# Fitting a helical minibinder to segregation and condensation protein B

A binder that covers greasy side chains must also accommodate the charges and backbone groups around them, since burying an unpartnered polar group costs energy. That was the problem posed by segregation and condensation protein B from Bacillota, whose site mixed aliphatic, aromatic and charged residues across helices and loops. All structures and binding effects described here were computed, not measured.

Target sequence: MEELNIKAAIEAVLFASGDSVELSRIASALEISEEQAQEQIDALISDYNQAERGIMIIKLKQSYQMVSRREYAAQIRTVMDLRRNTPLSQAALEVLAVVAYNQPVTKAFVEQVRGVDCSGVIGSLTSKGLVEEKGRLELPGRPLLYGTTEHFLRCFNISSLEELPPLPESSDEAEGENADNSSKENNTETTG

Starting binder sequence: DIVRIFLEWYLEKLERAAEDGDAWFYLRNSDFVDDILEIMESYFEKRGDEDLLRRVREIKRRYQ

Folding the sequences together gives this model.
Amino acid sequence: MEELNIKAAIEAVLFASGDSVELSRIASALEISEEQAQEQIDALISDYNQAERGIMIIKLKQSYQMVSRREYAAQIRTVMDLRRNTPLSQAALEVLAVVAYNQPVTKAFVEQVRGVDCSGVIGSLTSKGLVEEKGRLELPGRPLLYGTTEHFLRCFNISSLEELPPLPESSDEAEGENADNSSKENNTETTG
Amino acid sequence: DIVRIFLEWYLEKLERAAEDGDAWFYLRNSDFVDDILEIMESYFEKRGDEDLLRRVREIKRRYQ
């Protein structure tokens, strides 16, 4: 009742937040020192470690977050109706990498780079929401152009394509105005 | 090699998240991460990239 209010209040804040909460904000909201808040949060974490629960509390630098335990991810995915497509294949990941670095690209470009037919793999990546049509190339036949999606960014936990590592310049003959080490938002120097 | 660069970069992201205690990175995307780790292991094993293979196996052991 008396003391347990602090621990219970912290638990409620972390549960309701659904995201990380800074220690300083927790301490301020409860009108206690950060040292006192730290002690109560550590006790709460210890309580969760003792119990066989579906949730845990993690520390992220000076913040805390309540999360579900990994061992229940399959059940959570089922209830939440998250994408449960067939596992990503190695071929699909390889094509995805080619698209991510060279987008916007045609299917023919991807097939040239990989030396094999990629129609089924590109279709699979599209159905998984990792790749999408980005328009058409201005050439006879007007072939489709493909690129990555916002879902791609979320799956790889990046905010933008600029977070991808740069390719070595010596891999060559990237021509075009963006051949140097600057990041590219929507084009490649050769296929653009 | 674009594929190798991409996989090595993602492995480094996973390793940094593990060092920082960012368990939410993995919990949010666990099936996707598991799929990529299996692919990485096979990919680096076939290429004989023993250092990268060891690093993949360490991450797998931590999160699987």

The 64-residue binder laid helices 1 and 3 against the target, with helix 2 also making contact. Each variant was built on, and compared with, the running best. Every swap was in the binder.

## Variant 1

Tyr10Met, Asp31Glu, Asp34Glu and Asp35Leu came together. Tyr10 had rested on target Phe156, Asp31 and Asp34 had paired with target Arg77 and Arg70, and Asp35 had hydrogen-bonded to the target's Leu88 backbone. Predicted association was strongly disfavored relative to the starting design. No reliable bound arrangement emerged. Leucine's side chain cannot hydrogen-bond, a plausible cost, but no swap could be singled out.

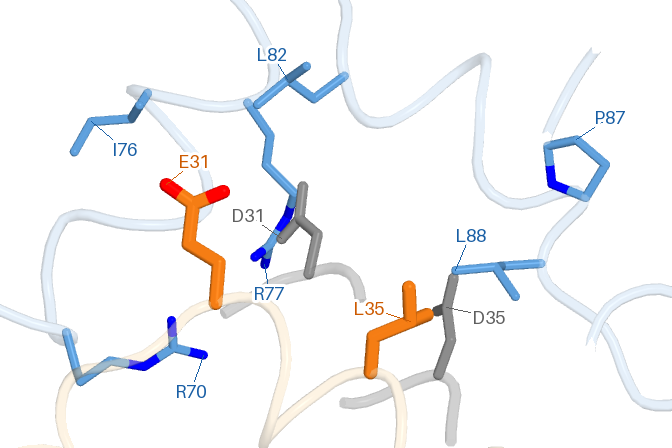
Asp35Leu and Asp31Glu near target Arg77, Pro87 and Leu88, with old side chains gray, new ones orange and target residues blue. Each close-up shows one of several predicted models, with close polar atoms joined by dashes; the text counts only contacts that most of the models share.

## Variant 2

The swaps were Ile2Tyr, Ile5Leu, Asp20Tyr and Ile36Tyr. Ile2 had touched target Ala97, Tyr101 and Leu167, Ile5 the target's Pro165 region, and Ile36 target Phe156; Asp20 had no lasting partner. This binder was predicted to bind much more weakly. Its placement was uncertain, though tyrosines may have crowded spaces that fitted isoleucine.

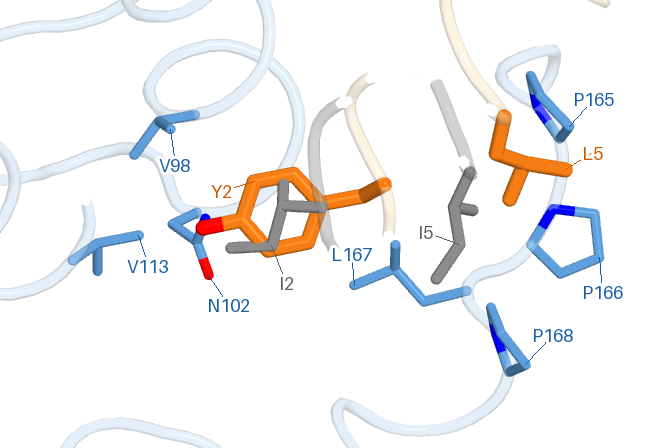
Ile2Tyr and Ile5Leu near target Val98, Pro165 and Leu167.

## Variant 3

Ala23Ser and Tyr63Glu replaced a residue grazing target Ile58 and one whose backbone hydrogen-bonded to target Arg70. The modelled hold was neither tighter nor looser, and the starting design stayed. Ser23 found no partner and Glu63 only brushed Arg70, suggesting that the old contacts were dispensable.

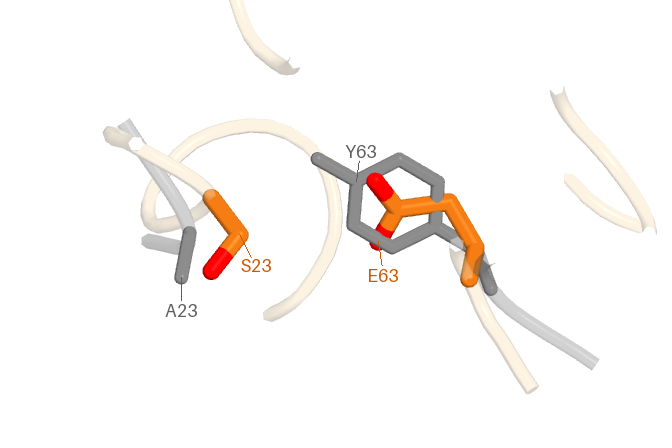
Tyr63Glu and Ala23Ser, with the old binder overlaid on the new pose and no target residue near enough to draw.

## Variant 4

This variant combined Val3Glu, Phe6Val, Gly21Pro and Ile39Met. Val3 had met target Glu94, and Phe6 a broad target patch including Leu93, Ala97, Tyr101 and Phe156. Gly21 had skimmed target Leu60, while Ile39 covered target Leu88, Ser89, Gln90 and Leu93. The swaps reduced predicted binding. The binder shifted, Val6 reached only Tyr101, Met39 lost Leu88 and Ser89, and Glu3 sat beside the like-charged Glu94. Lost packing and repulsion probably both contributed.

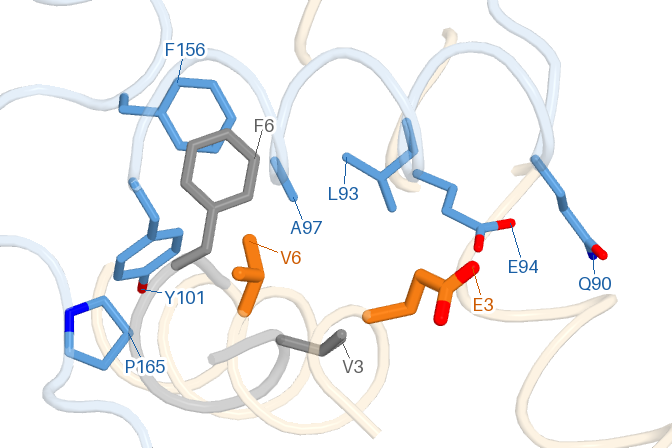
Phe6Val and Val3Glu near target Leu93, Glu94 and Tyr101.

## Variant 5

Phe25Arg altered a helix 2 residue lying against target Asn157, and Arg47Lys one without steady contact. Computed association was favored over the running best, so both were carried forward. Arg25 still lay against Asn157, and Lys47 remained free. Arginine may suit that polar neighbor, but the contacts did not explain the gain.

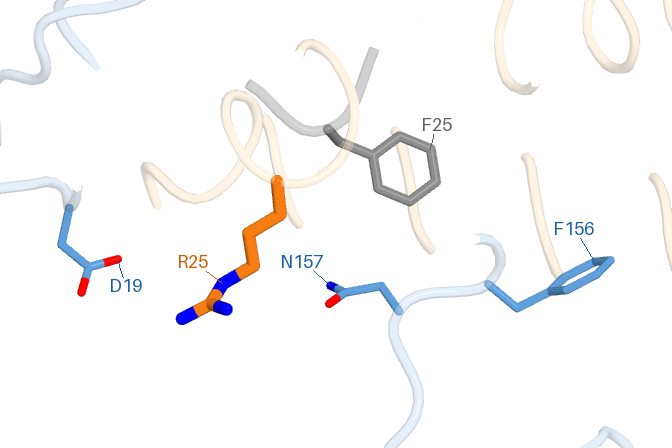
Phe25Arg near target Asp19, Phe156 and Asn157.

## Variant 6

Phe6Leu was paired with Glu19Asn. Phe6 had spanned target Leu93, Ala97, Tyr101, Phe156, Leu164 and Pro165; Glu19 had no partner. This binder was expected to bind more strongly and became the running best. Leu6 retained Ala97, Tyr101 and Pro165, while Asn19 touched nothing steadily. Leucine perhaps fitted more comfortably despite covering less, although its effect was not isolated.

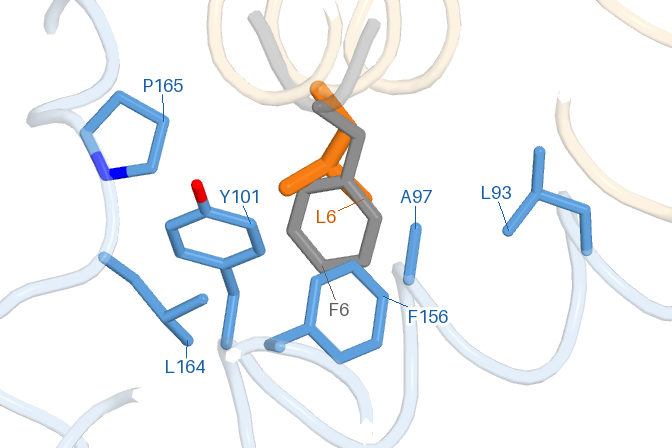
Phe6Leu among target Ala97, Tyr101 and Pro165.

## Variant 7

Asp1Ser and Glu12Arg removed acidic residues that had no regular target contact. The predicted hold was essentially unchanged, and neither was retained. Ser1 merely brushed target Glu175 and Arg12 stayed free, so charge here seemed to matter little.

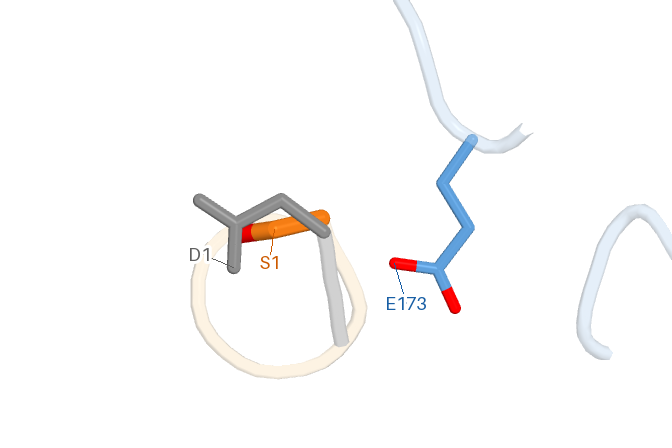
Asp1Ser near target Glu173.

## Variant 8

The swaps were Ile2Leu, Leu6Ala, Tyr10Phe and Phe32Gln. Ile2 and Leu6 had shared target Ala97 and Tyr101. Tyr10 had rested on target Phe156 and by now hydrogen-bonded to the target's Cys155 backbone; Phe32 had covered both, plus target Leu88 and Leu130. Computed binding fell sharply. Leu2 kept its neighbors, but Ala6 lost contact, Phe10 lacked the hydrogen bond and Gln32 touched only Cys155. Stripping hydrophobic bulk from both helices was a likely cause.

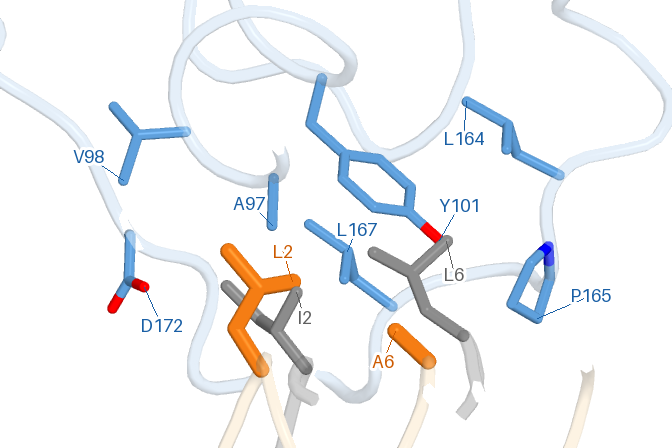
Ile2Leu and Leu6Ala near target Ala97, Val98 and Tyr101.

## Variant 9

Ile39Leu changed the residue over the target's Leu88 loop and Leu93, and Tyr63His the one bonded to target Arg70. Predicted association was disfavored relative to the running best. Leu39 kept the same partners and His63 grazed Arg70. Binder Asp35 gained a salt bridge to target Lys128, but binder Leu6 lost target Tyr101. Altered branching at position 39 may have unsettled packing elsewhere.

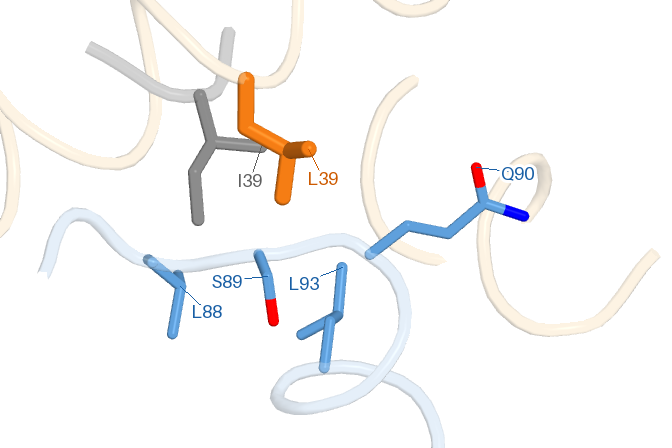
Ile39Leu against target Leu88, Ser89, Gln90 and Leu93.

## Variant 10

Ile2Leu returned, with Arg25Leu. Ile2 had touched target Ala97, Tyr101 and Leu167, and Arg25 target Asn157. This binder was predicted to bind about as strongly as before and was not adopted. Leu2 traded Tyr101 for target Val98, while Leu25 and binder Tyr26 lost Asn157. Leucine seemed acceptable at position 2, and arginine inessential at 25.

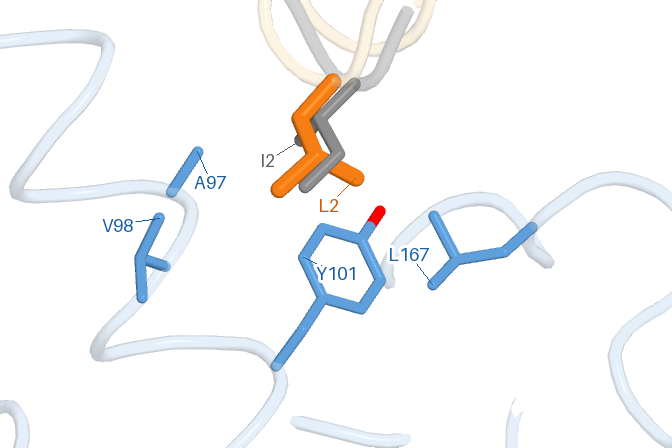
Ile2Leu near target Ala97, Val98, Tyr101 and Leu167.

## Variant 11

Asp34Glu lengthened the partner of target Arg70, and Ile36Val shortened a residue then touching target Leu93. The modelled hold stayed about the same, leaving the running best in place. Glu34 paired with target Arg77 instead, and Val36 just reached target Leu88. One salt bridge apparently substituted for another.

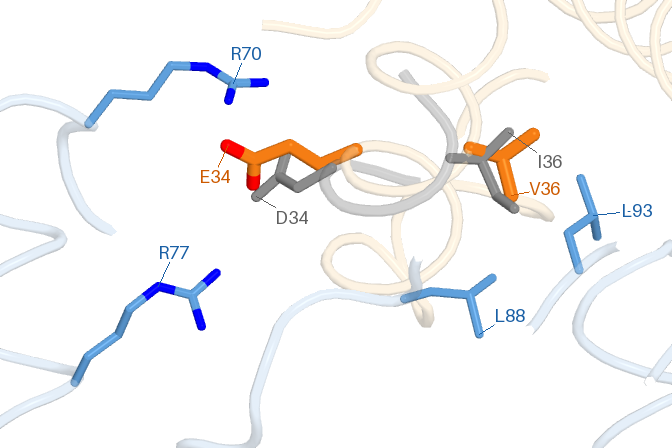
Ile36Val and Asp34Glu with target Arg70, Arg77, Leu88 and Leu93.

## Variant 12

Tyr10His and Asp35Phe replaced residues hydrogen-bonded to the target backbone at Cys155 and Leu88, respectively. The pair greatly reduced predicted binding. The binder moved and both bonds vanished: His10 still met target Phe156, while Phe35 lay against target Asn85. Those bonds may have helped fix the helices in position.

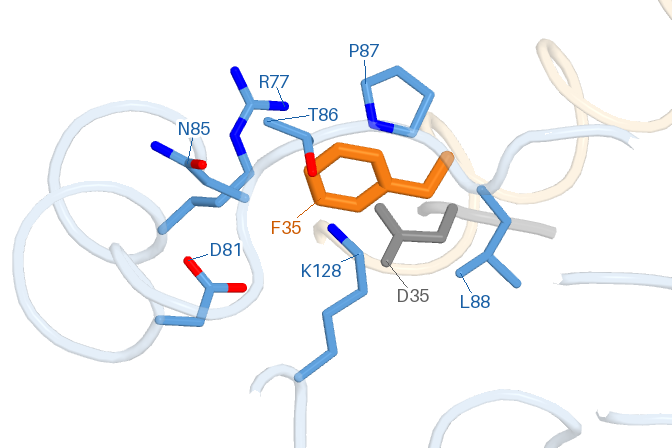
Asp35Phe near target Asn85, Pro87 and Leu88.

## Variant 13

Ile2Phe enlarged the residue beside target Ala97 and Tyr101, while Tyr63Ala trimmed the one at target Arg70. Computed association was less favorable than for the running best. The binder shifted, Phe2 exchanged Tyr101 for target Val98, and Ala63 lost contact. Since position 63 had tolerated glutamate, the new ring was the likelier culprit.

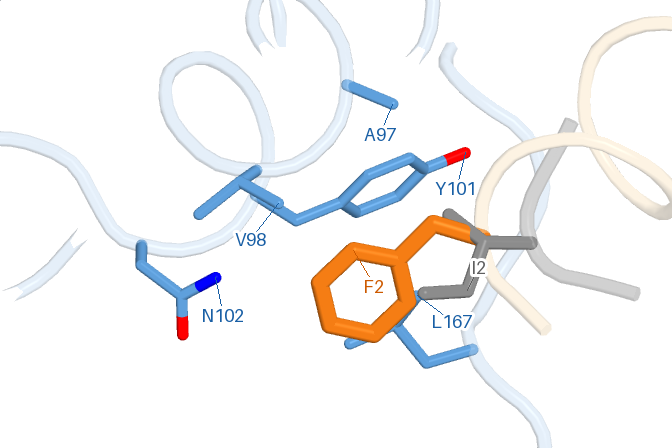
Ile2Phe near target Ala97, Val98 and Tyr101.

## Variant 14

This variant carried Ile2Val, Tyr10Trp, Leu27Ile and Ser30Thr. Ile2 had touched target Ala97, Tyr101 and Leu167, and Tyr10 target Cys155 and Phe156; Leu27 and Ser30 had skimmed target Arg70. The binder was expected to bind more weakly. Val2 lost Ala97, and Trp10 packed without the hydrogen bond; either could have mattered. Ile27 and Thr30 remained peripheral.

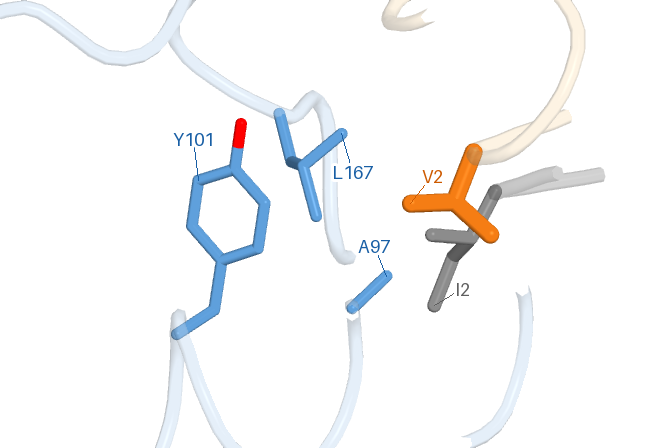
Ile2Val near target Ala97, Tyr101 and Leu167.

## Variant 15

Leu7Met changed a contact with target Leu93, and Tyr10Lys the residue at target Cys155 and Phe156. The predicted hold was looser. In a shifted pose, Met7 retained Leu93, while Lys10 bonded to the Cys155 backbone but left Phe156. The hydrogen bond alone was apparently insufficient, although methionine might have shared the blame.

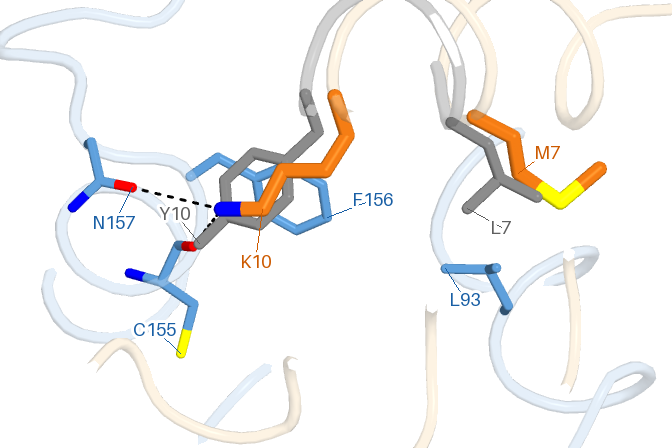
Tyr10Lys and Leu7Met near target Leu93, Cys155 and Phe156.

## Variant 16

Leu27Asp, Ser30Trp, Ile36Phe and Ile39Tyr came together. Leu27 and Ser30 had lightly touched target Arg70, and both isoleucines had met target Leu93. Modelled binding dropped steeply. Asp27 paired with target Arg154, Trp30 made glancing contacts and Phe36 reached target Leu88 and Phe156, but the binder moved and Tyr39 lost Leu88 and Ser89. The added rings probably overfilled helix 3's face.

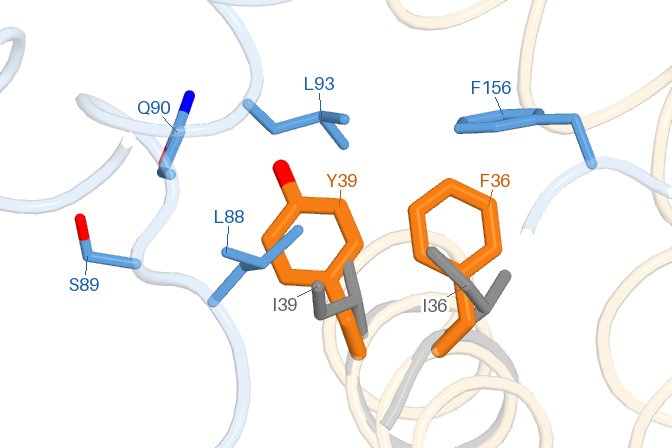
Ile39Tyr and Ile36Phe near target Leu88, Leu93 and Phe156, with the old binder overlaid on the new pose.

## Variant 17

Ile2Tyr and Leu7Asn replaced residues lying against target Tyr101 and Leu93, respectively. Predicted association was disfavored relative to the running best. Tyr2 kept the old contacts and added a hydrogen bond to target Asn102, whereas Asn7 scarcely reached Leu93. Lost hydrophobic cover, or bulk at position 2, may have outweighed that bond.

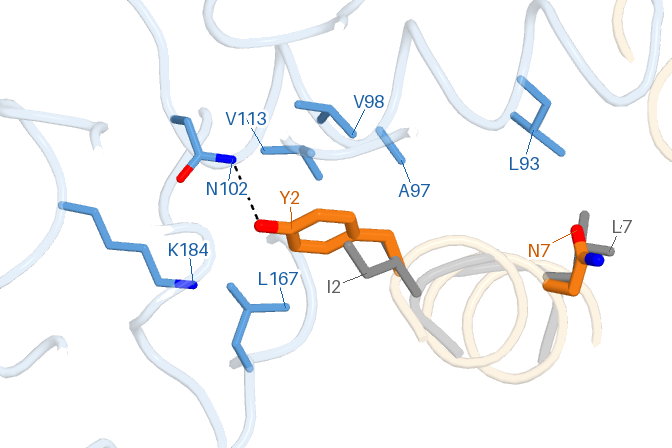
Ile2Tyr and Leu7Asn near target Leu93, Ala97 and Asn102.

## Variant 18

The swaps were Asp1Ser, Ile5Leu, Asp20Glu and Ser30Ala. Ile5 had touched target Pro165 and Leu167, Ser30 had grazed target Arg70, and neither aspartate had a partner. This binder was predicted to bind more strongly, and all four were kept. Their contacts were unchanged, though binder Val3 gained target Leu93. Leucine, glutamate and alanine favor helices more than the residues they replaced, so a steadier fold was one possible explanation.

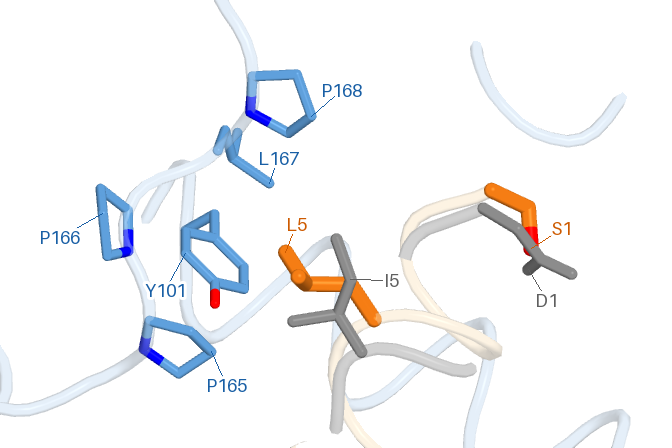
Ile5Leu and Asp1Ser with target Tyr101, Pro165 and Leu167.

## The resulting design

Variant 18 was the overall best, with a confidently modelled interface and predicted binding far better than at the start. It carried Asp1Ser, Ile5Leu, Phe6Leu, Glu19Asn, Asp20Glu, Phe25Arg, Ser30Ala and Arg47Lys.

Final binder sequence: SIVRLLLEWYLEKLERAANEGDAWRYLRNADFVDDILEIMESYFEKKGDEDLLRRVREIKRRYQ

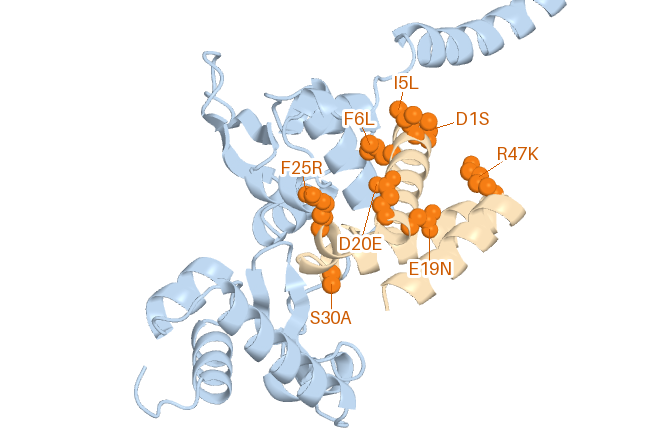
The final complex, with the target pale blue, the binder pale orange and side chains differing from the start as orange spheres.

## What the target wanted

Because swaps came in groups, these preferences remain inferences. On helix 1, the predictions favored medium aliphatic side chains: isoleucine or leucine at 2 and leucine at 5, 6 and 7, covering target Leu93, Ala97, Tyr101, Pro165 and Leu167. Binder Trp9, never varied, lay against target Phe156 and Ile158. Binder Tyr10 offered both a ring for target Phe156 and a hydrogen bond to the target's Cys155 backbone, and every variant replacing it fared worse.

On helix 3, the predictions favored Phe32 against target Leu130 and Phe156, Asp35 at the target's Leu88 backbone, isoleucine or valine at 36, and Ile39 over target Leu88 and Leu93. Either acid served at 34, facing the target's arginines.

They argued against rings at binder positions 2, 36 and 39, small residues at 6, polar replacements at 7 and 32, hydrophobic ones at 35, and an acid facing target Glu94. Close fit with the backbone hydrogen bonds intact appeared to matter more than added contacts.